Target, shikimate kinase from Eubacteriales: MKNIVLVGFMGSGKTTIGRLLSSAFTLDFLDTDALIEEKEQVSISDIFKYKGESYFRQSETNVLKSLLDEEKHSIILSTGGGMVLKDENVKLMKEIGMVIYLSASPQTIALRLENDTTRPLLEGKDKLEFITKLLEDRQKFYKNAADYIIHTDDKSLEEIIKEVEGIYEKTNGN
Starting binder, a nanobody, with each chain numbered sequentially as shown: QVQLQESGGGLVQAGGSLRLSCAASGNNFSFEESGWYRQAPGKEREFVAAIFGGGITFYADSVKGRFTISRDNAKNTVYLQMNSLKPEDTAVYYCASSLHYYWGQGTQVTVSS

The two are predicted to dock like this:
Amino acid sequence: MKNIVLVGFMGSGKTTIGRLLSSAFTLDFLDTDALIEEKEQVSISDIFKYKGESYFRQSETNVLKSLLDEEKHSIILSTGGGMVLKDENVKLMKEIGMVIYLSASPQTIALRLENDTTRPLLEGKDKLEFITKLLEDRQKFYKNAADYIIHTDDKSLEEIIKEVEGIYEKTNGN
Amino acid sequence: QVQLQESGGGLVQAGGSLRLSCAASGNNFSFEESGWYRQAPGKEREFVAAIFGGGITFYADSVKGRFTISRDNAKNTVYLQMNSLKPEDTAVYYCASSLHYYWGQGTQVTVSS
């Protein structure tokens, strides 16, 4: 079975949608953040705190390399929101499988980040405008990485899964 | 641990300029975001400027056209060039990075009339 790689900003639904696709297609669900935490034996938050963002970004690259070296197949891989920031990671993800960008509006992202107590964002109008600019900055990286884009805001989970089914059937080589 | 250190604060006359610098310890480079915030006595901390991983910048309305954020990747340093300073710019300025994961201790900027 062809691998599926999910990219998108935090709050785009990658984990939820990824787990549902895993069940629908009988694919193994993997999450790069979980794989890093398993290898490092600490949380992502602790990695940032004690080792820094640069170390974490290298750990993301190393996870992708390991998946390729192991010749992993029949998986859905959920990736961290910053995975696409490095060109090397984009190349590795495209070698792993079909890359799908799960797109969500700034309003949806802002709402989901409102409950994040580890990295509080700006309040009110400045928060939404800040996230809008951040997504504008990030969107070119997600689009550059993606083979397909799914806009999620006005769709049920069932509709999103059917859209992925259609894409997956069109690209299934065997 | 990653630490951010601000520098370049001080006392300046209205209309003057200052350049703030923010350096991260351990050669840490932020891929996501770096920015500046400020807090005047008795007020809440407010957003000043941000520069994102792809190079897009964003400014608070009160500083647009006067302040410029920039990044020197070779030095792992973020700058805030503050021109045409006003007494209302007086505050402690804080550097933040990685979507507010890291914060500095702050540097005082005082703009006299």

Every structure and binding outcome described here is computed, not measured in a laboratory.

## I56K

Which direction does the affinity for the target move with I56K? In CDR2 of the starting design, I56 lies against the target's E136 and D137, and its backbone hydrogen-bonds to D137.

Prediction: Sharply downward, so I56 stays. The model finds no reliable placement for K56. Two acids nearby might seem to welcome a lysine, so charge alone doesn't explain the result; losing isoleucine's greasy contact may matter more.

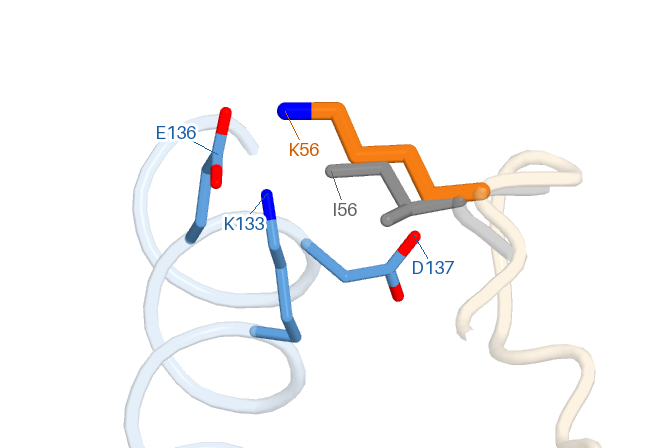
I56K in close-up, old side chain gray, new one orange and target residues K133, E136 and D137 blue, with the variant laid onto the earlier design's pose. In every panel, a dashed line is a polar contact in that particular model; the text goes by what most predictions agree on, which may be fewer bonds.

## S30V, G53F, F58A and S98G

Would the S30V, G53F, F58A, S98G variant be preferred over the running best for engaging the target? S30 in CDR1 and S98 in CDR3 both hydrogen-bond to the target's E53, and S98 also touches F48. In CDR2, G53 offers a backbone hydrogen bond to D137, while F58 covers E129, F130 and K133.

Prediction: Yes, it is expected to bind better, and all four substitutions carry forward. F53 keeps the backbone bond to D137 and adds contact with the target's L85 and F141. A58 still meets K133, and K64 gains a salt bridge with E129. V30 and G98 make only marginal contact with E53. The new aromatic contact at 53 is a plausible source of the gain, but no single substitution is isolated.

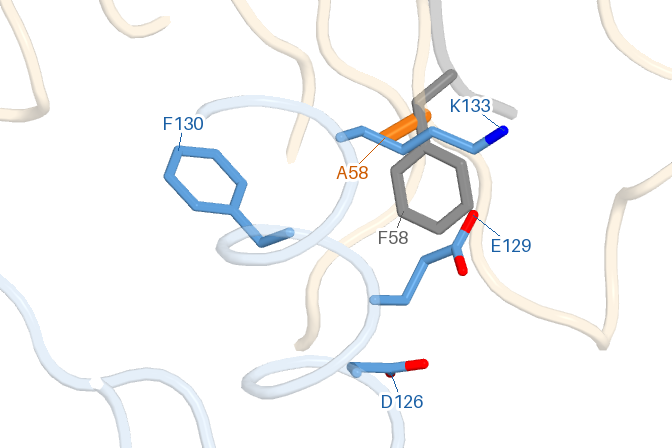
F58A in close-up, with target residues D126, E129, F130 and K133.

## N28D, E32K, F53P and Y102S

When you have a moment, I would like to know how the N28D, E32K, F53P, Y102S variant compares with the running best in its affinity for the target. In CDR1, N28 makes a backbone hydrogen bond to S54, and E32 pairs with R57 while sitting close to the like-charged E53. In CDR2, F53 touches L85 and F141. In CDR3, the side chain of Y102 hydrogen-bonds to the backbone of F48 and E53.

Prediction: It falls far short of the reference, which stays in place. None of the four new residues settles into a trustworthy position. Giving up two aromatic rings, F53 and Y102, may contribute, but the substitutions can't be separated.

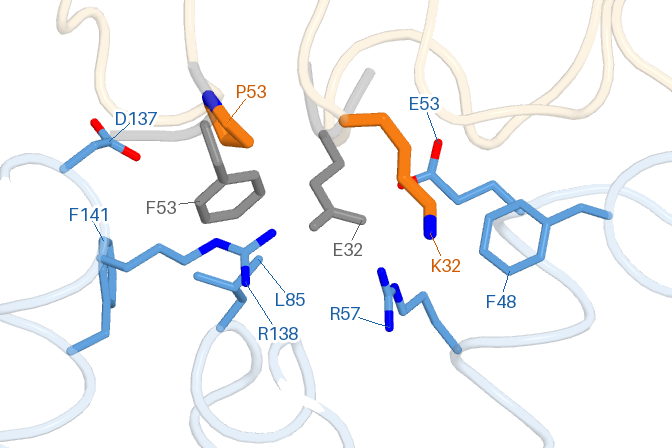
F53P and E32K in close-up, with target residues F48, E53, R57, L85, D137, R138 and F141 and the variant laid onto the earlier design's pose.

## G55S and Y59N

I would be grateful to learn whether the G55S, Y59N variant is expected to keep, gain or lose binding to the target. Both positions are in CDR2: G55 makes a backbone hydrogen bond to D137, and Y59 only grazes E129.

Prediction: Likely to lose much of its binding, so neither substitution is kept. The binder shifts, and neither S55 nor N59 holds a lasting contact. The bond from N28 to S54 and the salt bridge from K64 to E129 also disappear. Perhaps serine's added bulk doesn't fit where glycine did, though Y59N changes at the same time.

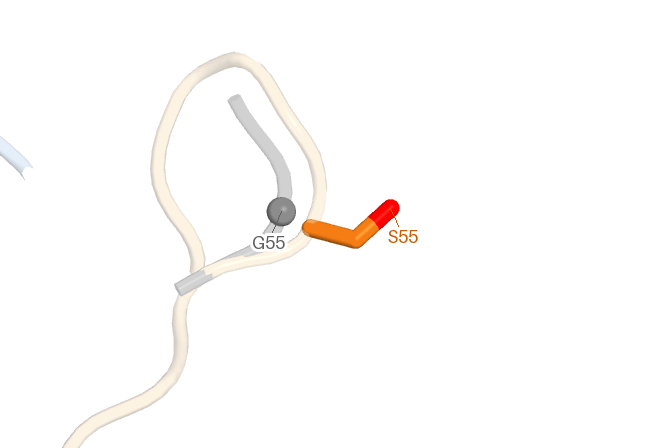
G55S in close-up, with the old binder laid onto the new pose and no target residue close enough to be drawn.

## E32Y

Kindly let me know what you would expect E32Y to do to the strength of binding, if anything. E32 in CDR1 forms a salt bridge with the target's R57 but also sits against E53, an acid like itself.

Prediction: Probably strengthen it, and Y32 joins the running best. The tyrosine lies across E53, R57 and L85, and L99 now reaches F48. The likely reason is that an uncharged ring escapes the repulsion from E53 and gains contact area in place of the salt bridge.

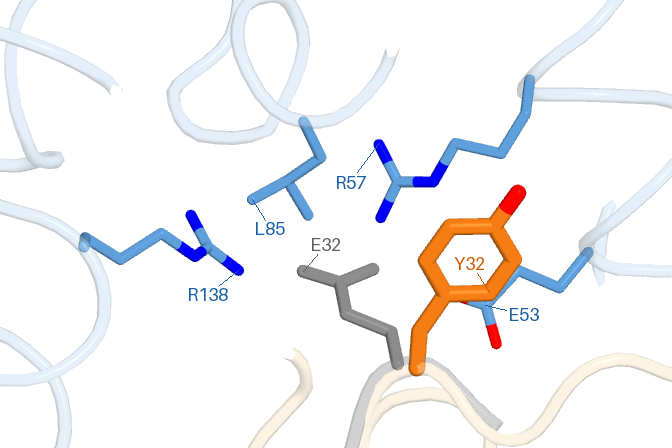
E32Y in close-up, with target residues E53, R57, L85 and R138.

## Y32H, G54D, T57Y and H100N

Which direction does the affinity for the target move with Y32H, G54D, T57Y and H100N together? Y32 covers E53, R57 and L85. In CDR2, G54 has a backbone hydrogen bond to D137, and T57 hardly meets K133. In CDR3, H100 rests against R119.

Prediction: Far downward; the running best is unchanged. No dependable pose emerges for the new residues. D54 would bring a negative charge towards the target's D137, a possible cause among four simultaneous substitutions.

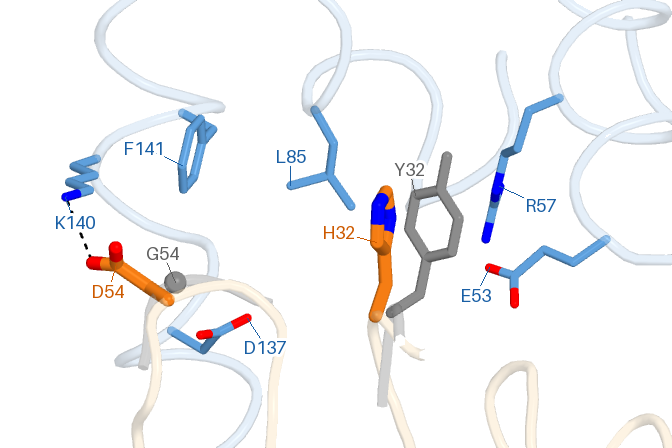
G54D and Y32H in close-up, with target residues E53, R57, L85, D137, K140 and F141.

## Y32D

Would the Y32D variant be preferred over the running best for engaging the target? The same Y32, spread over E53, R57 and L85, is now the only residue replaced.

Prediction: No, the reference is expected to bind much better, and Y32 stays. D32 gains a salt bridge with R57 and a backbone hydrogen bond to E53, and still touches L85. Those gains apparently don't repay the lost ring and the like charge beside E53.

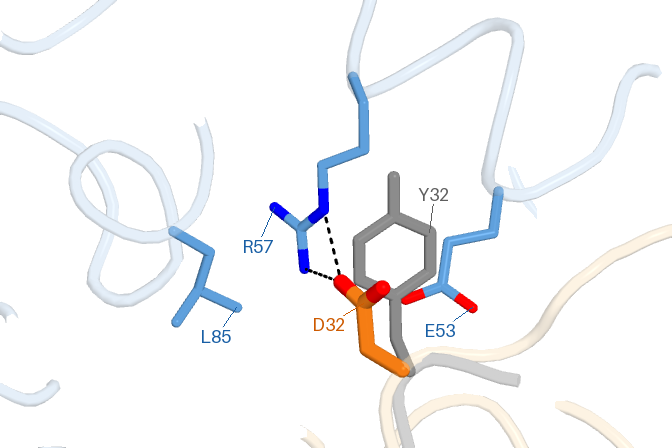
Y32D in close-up, with target residues E53, R57 and L85.

## Y32K, F53Y, G54D and Y59F

When you have a moment, I would like to know how the Y32K, F53Y, G54D, Y59F variant compares with the running best in its affinity for the target. Y32 and F53 share contact with L85, F53 also reaches F141, G54 bonds through its backbone to D137, and Y59 skims D126 and E129.

Prediction: It falls far short of the reference, and nothing is carried forward. The new residues have no reliable placement. K32 would put a positive charge near the target's R57, which may hurt, but the variant doesn't isolate it.

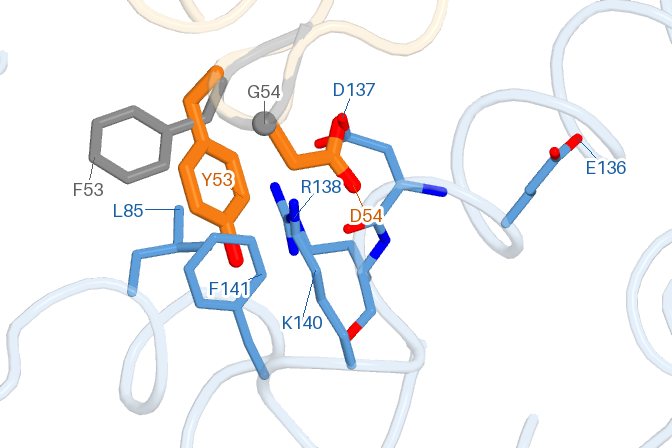
F53Y and G54D in close-up, with target residues L85, E136, D137, R138, K140 and F141 and the variant laid onto the earlier design's pose.

## N28E and I56V

I would be grateful to learn whether the N28E, I56V variant is expected to keep, gain or lose binding to the target. N28 bonds to S54 through its backbone. I56 touches K133, E136 and D137 and has its own backbone bond to D137.

Prediction: Likely to keep it, at about the same level, so the running best stands as it was. E28 and V56 preserve all of those contacts, although D61 loses a backbone bond to D126. Valine is greasy like isoleucine, which probably explains why it serves here.

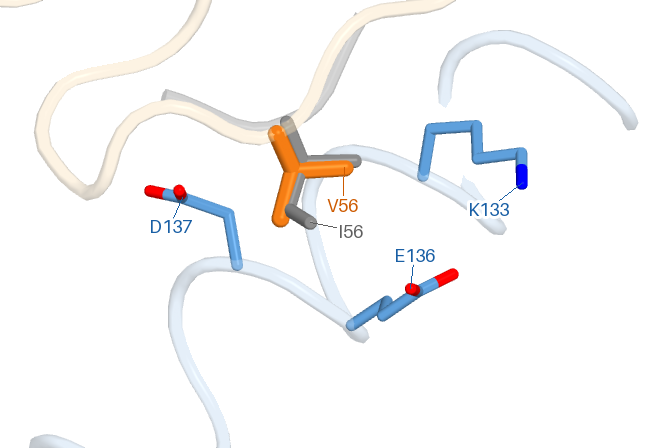
I56V in close-up, with target residues K133, E136 and D137.

## F52Y and F53W

Kindly let me know what you would expect F52Y and F53W to do to the strength of binding, if anything. These CDR2 neighbours cover different patches: F52 meets F130, K133, L134 and D137, and F53 meets L85 and F141.

Prediction: Probably weaken it, so both phenylalanines remain. W53 keeps its contacts and adds a side-chain hydrogen bond to the backbone of L85, but Y52 loses F130. The binder shifts, and framework contacts with L121 and L122 are lost. Tyrosine's added polarity may suit greasy F130 poorly, though the two substitutions aren't separated.

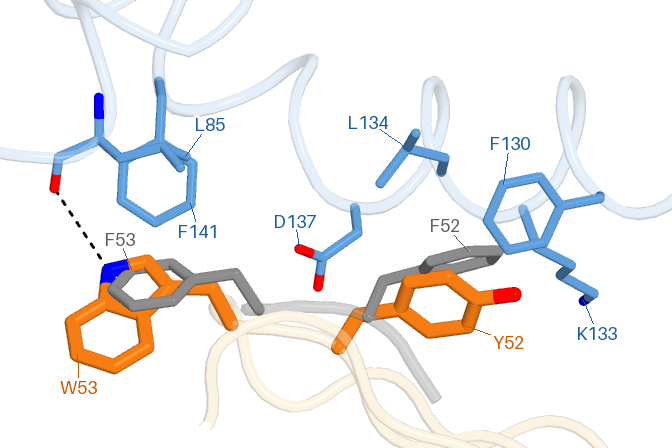
F52Y and F53W in close-up, with target residues L85, F130, K133, L134, D137 and F141.

## F29S, F52E, I56Q and A58H

Which direction does the affinity for the target move with F29S, F52E, I56Q and A58H? F29 in CDR1 has slight contact with S54. In CDR2, F52 and I56 form broad contacts around K133 and D137, and A58 touches K133.

Prediction: Far downward; all four original residues stay. The model can't place the replacements with confidence. Polar side chains at 52 and 56 would give up greasy contact, a likely but unisolated cost.

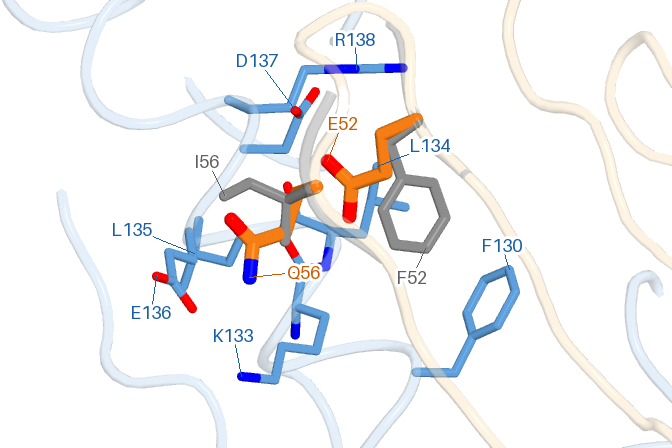
F52E and I56Q in close-up, with target residues F130, K133, L134, L135, E136, D137 and R138 and the variant laid onto the earlier design's pose.

## V30T, Y32D, A58L and H100E

Would the V30T, Y32D, A58L, H100E variant be preferred over the running best for engaging the target? V30 scarcely meets S54, Y32 covers E53, R57 and L85, A58 touches K133, and H100 rests on R119.

Prediction: No, the reference is expected to bind much better and is retained. The pose moves; T30 has no lasting contact, D32 again sits by E53, and E100 has only a faint hold near R119. L58 does reach E129 and F130. Y32D alone already predicts a large loss, so the other three can't be judged.

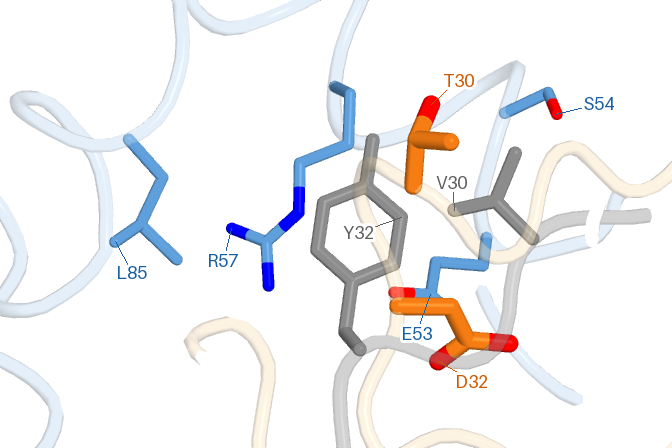
Y32D and V30T in close-up, with target residues E53, S54, R57 and L85.

## G98F and Y102R

When you have a moment, I would like to know how the G98F, Y102R variant compares with the running best in its affinity for the target. In CDR3, G98 lightly brushes F48 and E53, while Y102's side chain bonds to the backbone of both.

Prediction: It falls far short of the reference, which keeps G98 and Y102. F98 finds L121 and F130, and R102 bonds to the backbone of K49, but the binder shifts and N28 loses S54. The bulk of F98 may force that movement; the pair doesn't settle it.

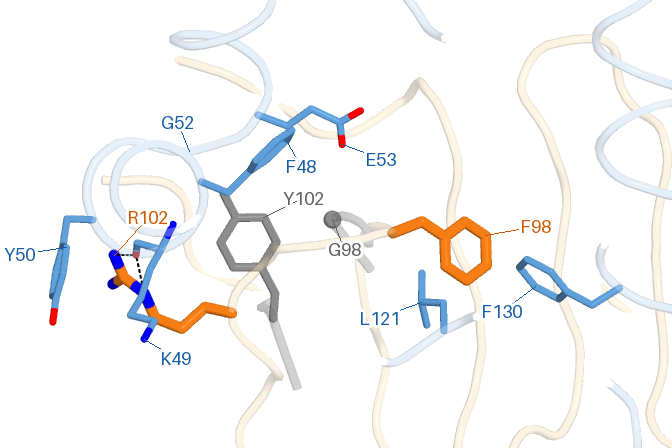
Y102R and G98F in close-up, with target residues F48, K49, Y50, G52, E53, L121 and F130.

## V30S, Y32E, F53V and G54A

I would be grateful to learn whether the V30S, Y32E, F53V, G54A variant is expected to keep, gain or lose binding to the target. V30 is marginal, Y32 covers E53, R57 and L85, F53 meets L85 and F141, and G54 bonds through its backbone to D137.

Prediction: Likely to lose binding, so none of the four is adopted. E32 regains its salt bridge with R57 but also its like-charged neighbour E53. V53 keeps F141 but not L85, and A54 preserves the bond to D137. The return of glutamate at 32 is a plausible contributor, given the gain predicted for E32Y.

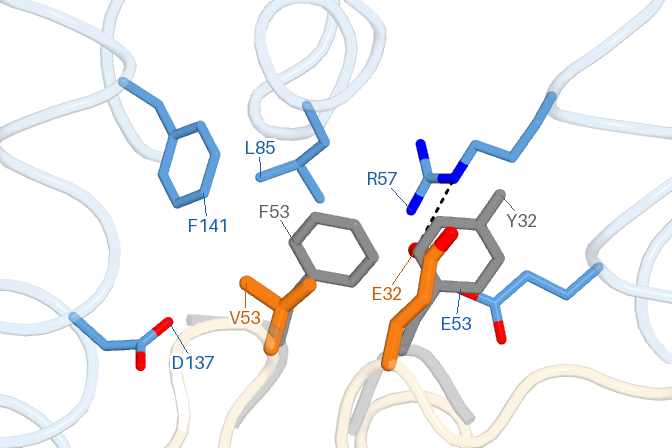
Y32E and F53V in close-up, with target residues E53, R57, L85, D137 and F141.

## F29D and G54A

Kindly let me know what you would expect F29D and G54A to do to the strength of binding, if anything. F29 has little contact with S54, and G54 supplies a backbone hydrogen bond to D137.

Prediction: Probably strengthen it, and both substitutions carry forward. D29's side chain hydrogen-bonds to the backbone of E53, while A54 keeps its bond and adds contact with F141. Q1 and V2 engage K49, although Y102 loses its bonds to F48 and E53. The new polar and greasy contacts both fit a gain, but their shares are unknown.

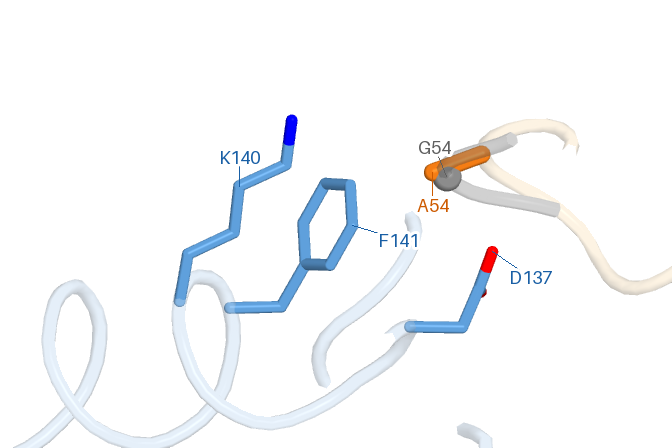
G54A in close-up, with target residues D137, K140 and F141.

## T57R

Which direction does the affinity for the target move with T57R? T57, in CDR2, has only slight contact with the target's K133.

Prediction: Nowhere; it stays about level, and T57 is retained. The arginine also makes only slight contact with K133, and L99 loses F130. A side chain so little engaged probably has little influence.

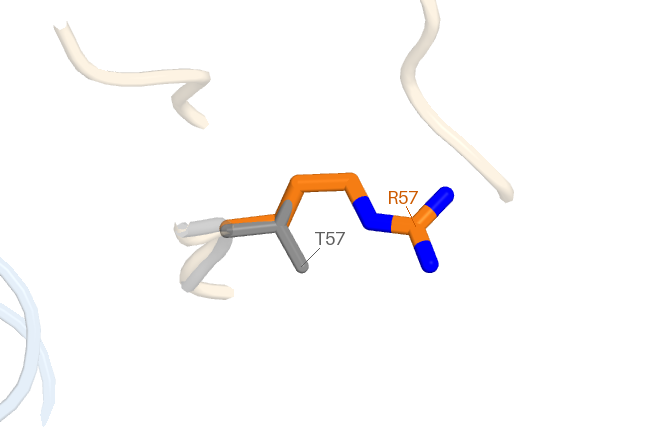
T57R in close-up, with no target residue close enough to be drawn.

## The design that remains

The overall best is the F29D, G54A variant, which also carries S30V, E32Y, G53F, F58A and S98G. It is predicted to bind far better than the starting design.

Final binder: QVQLQESGGGLVQAGGSLRLSCAASGNNDVFYESGWYRQAPGKEREFVAAIFFAGITAYADSVKGRFTISRDNAKNTVYLQMNSLKPEDTAVYYCASGLHYYWGQGTQVTVSS

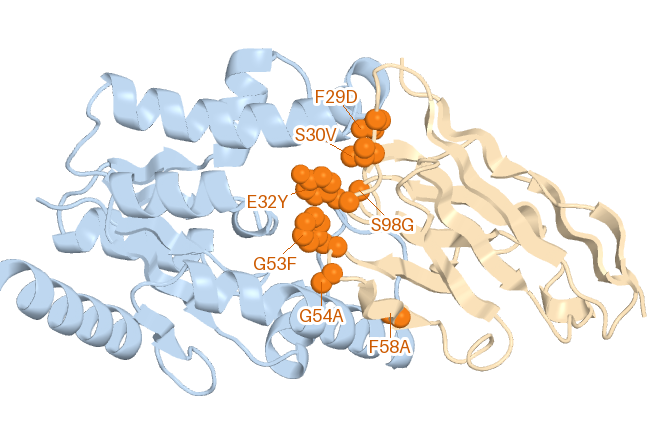
The whole final complex, target pale blue and binder pale orange, with the side chains that differ from the start as orange spheres.

## What does this target want from a binder?

Prediction: Above all, a well-fitted CDR2. The predictions favor phenylalanine at 52, against F130, K133 and L134, and at 53, against L85 and F141; every alternative tried there sits in a losing variant, though always alongside other substitutions. Position 56 wants a greasy side chain: isoleucine, or apparently valine, but not lysine. Positions 54 and 55 seem to need small residues that keep their backbone bonds to D137. Alanine is acceptable at 54, while aspartate there appears only in failures. Alanine at 58 also looks suitable.

In CDR1, tyrosine at 32 is the clearest preference. Glutamate is weaker and aspartate much weaker, so a salt bridge with R57 doesn't make up for an acid beside E53. Yet acids aren't barred everywhere: D29, which bonds to E53's backbone, belongs to an improved variant.

In CDR3, a small residue at 98 and tyrosine at 102 look safest, though neither is tested alone. Y101, against I44, S45 and F48, is never varied, so its importance is only suggested by its contacts. Position 57 appears tolerant and offers little to gain.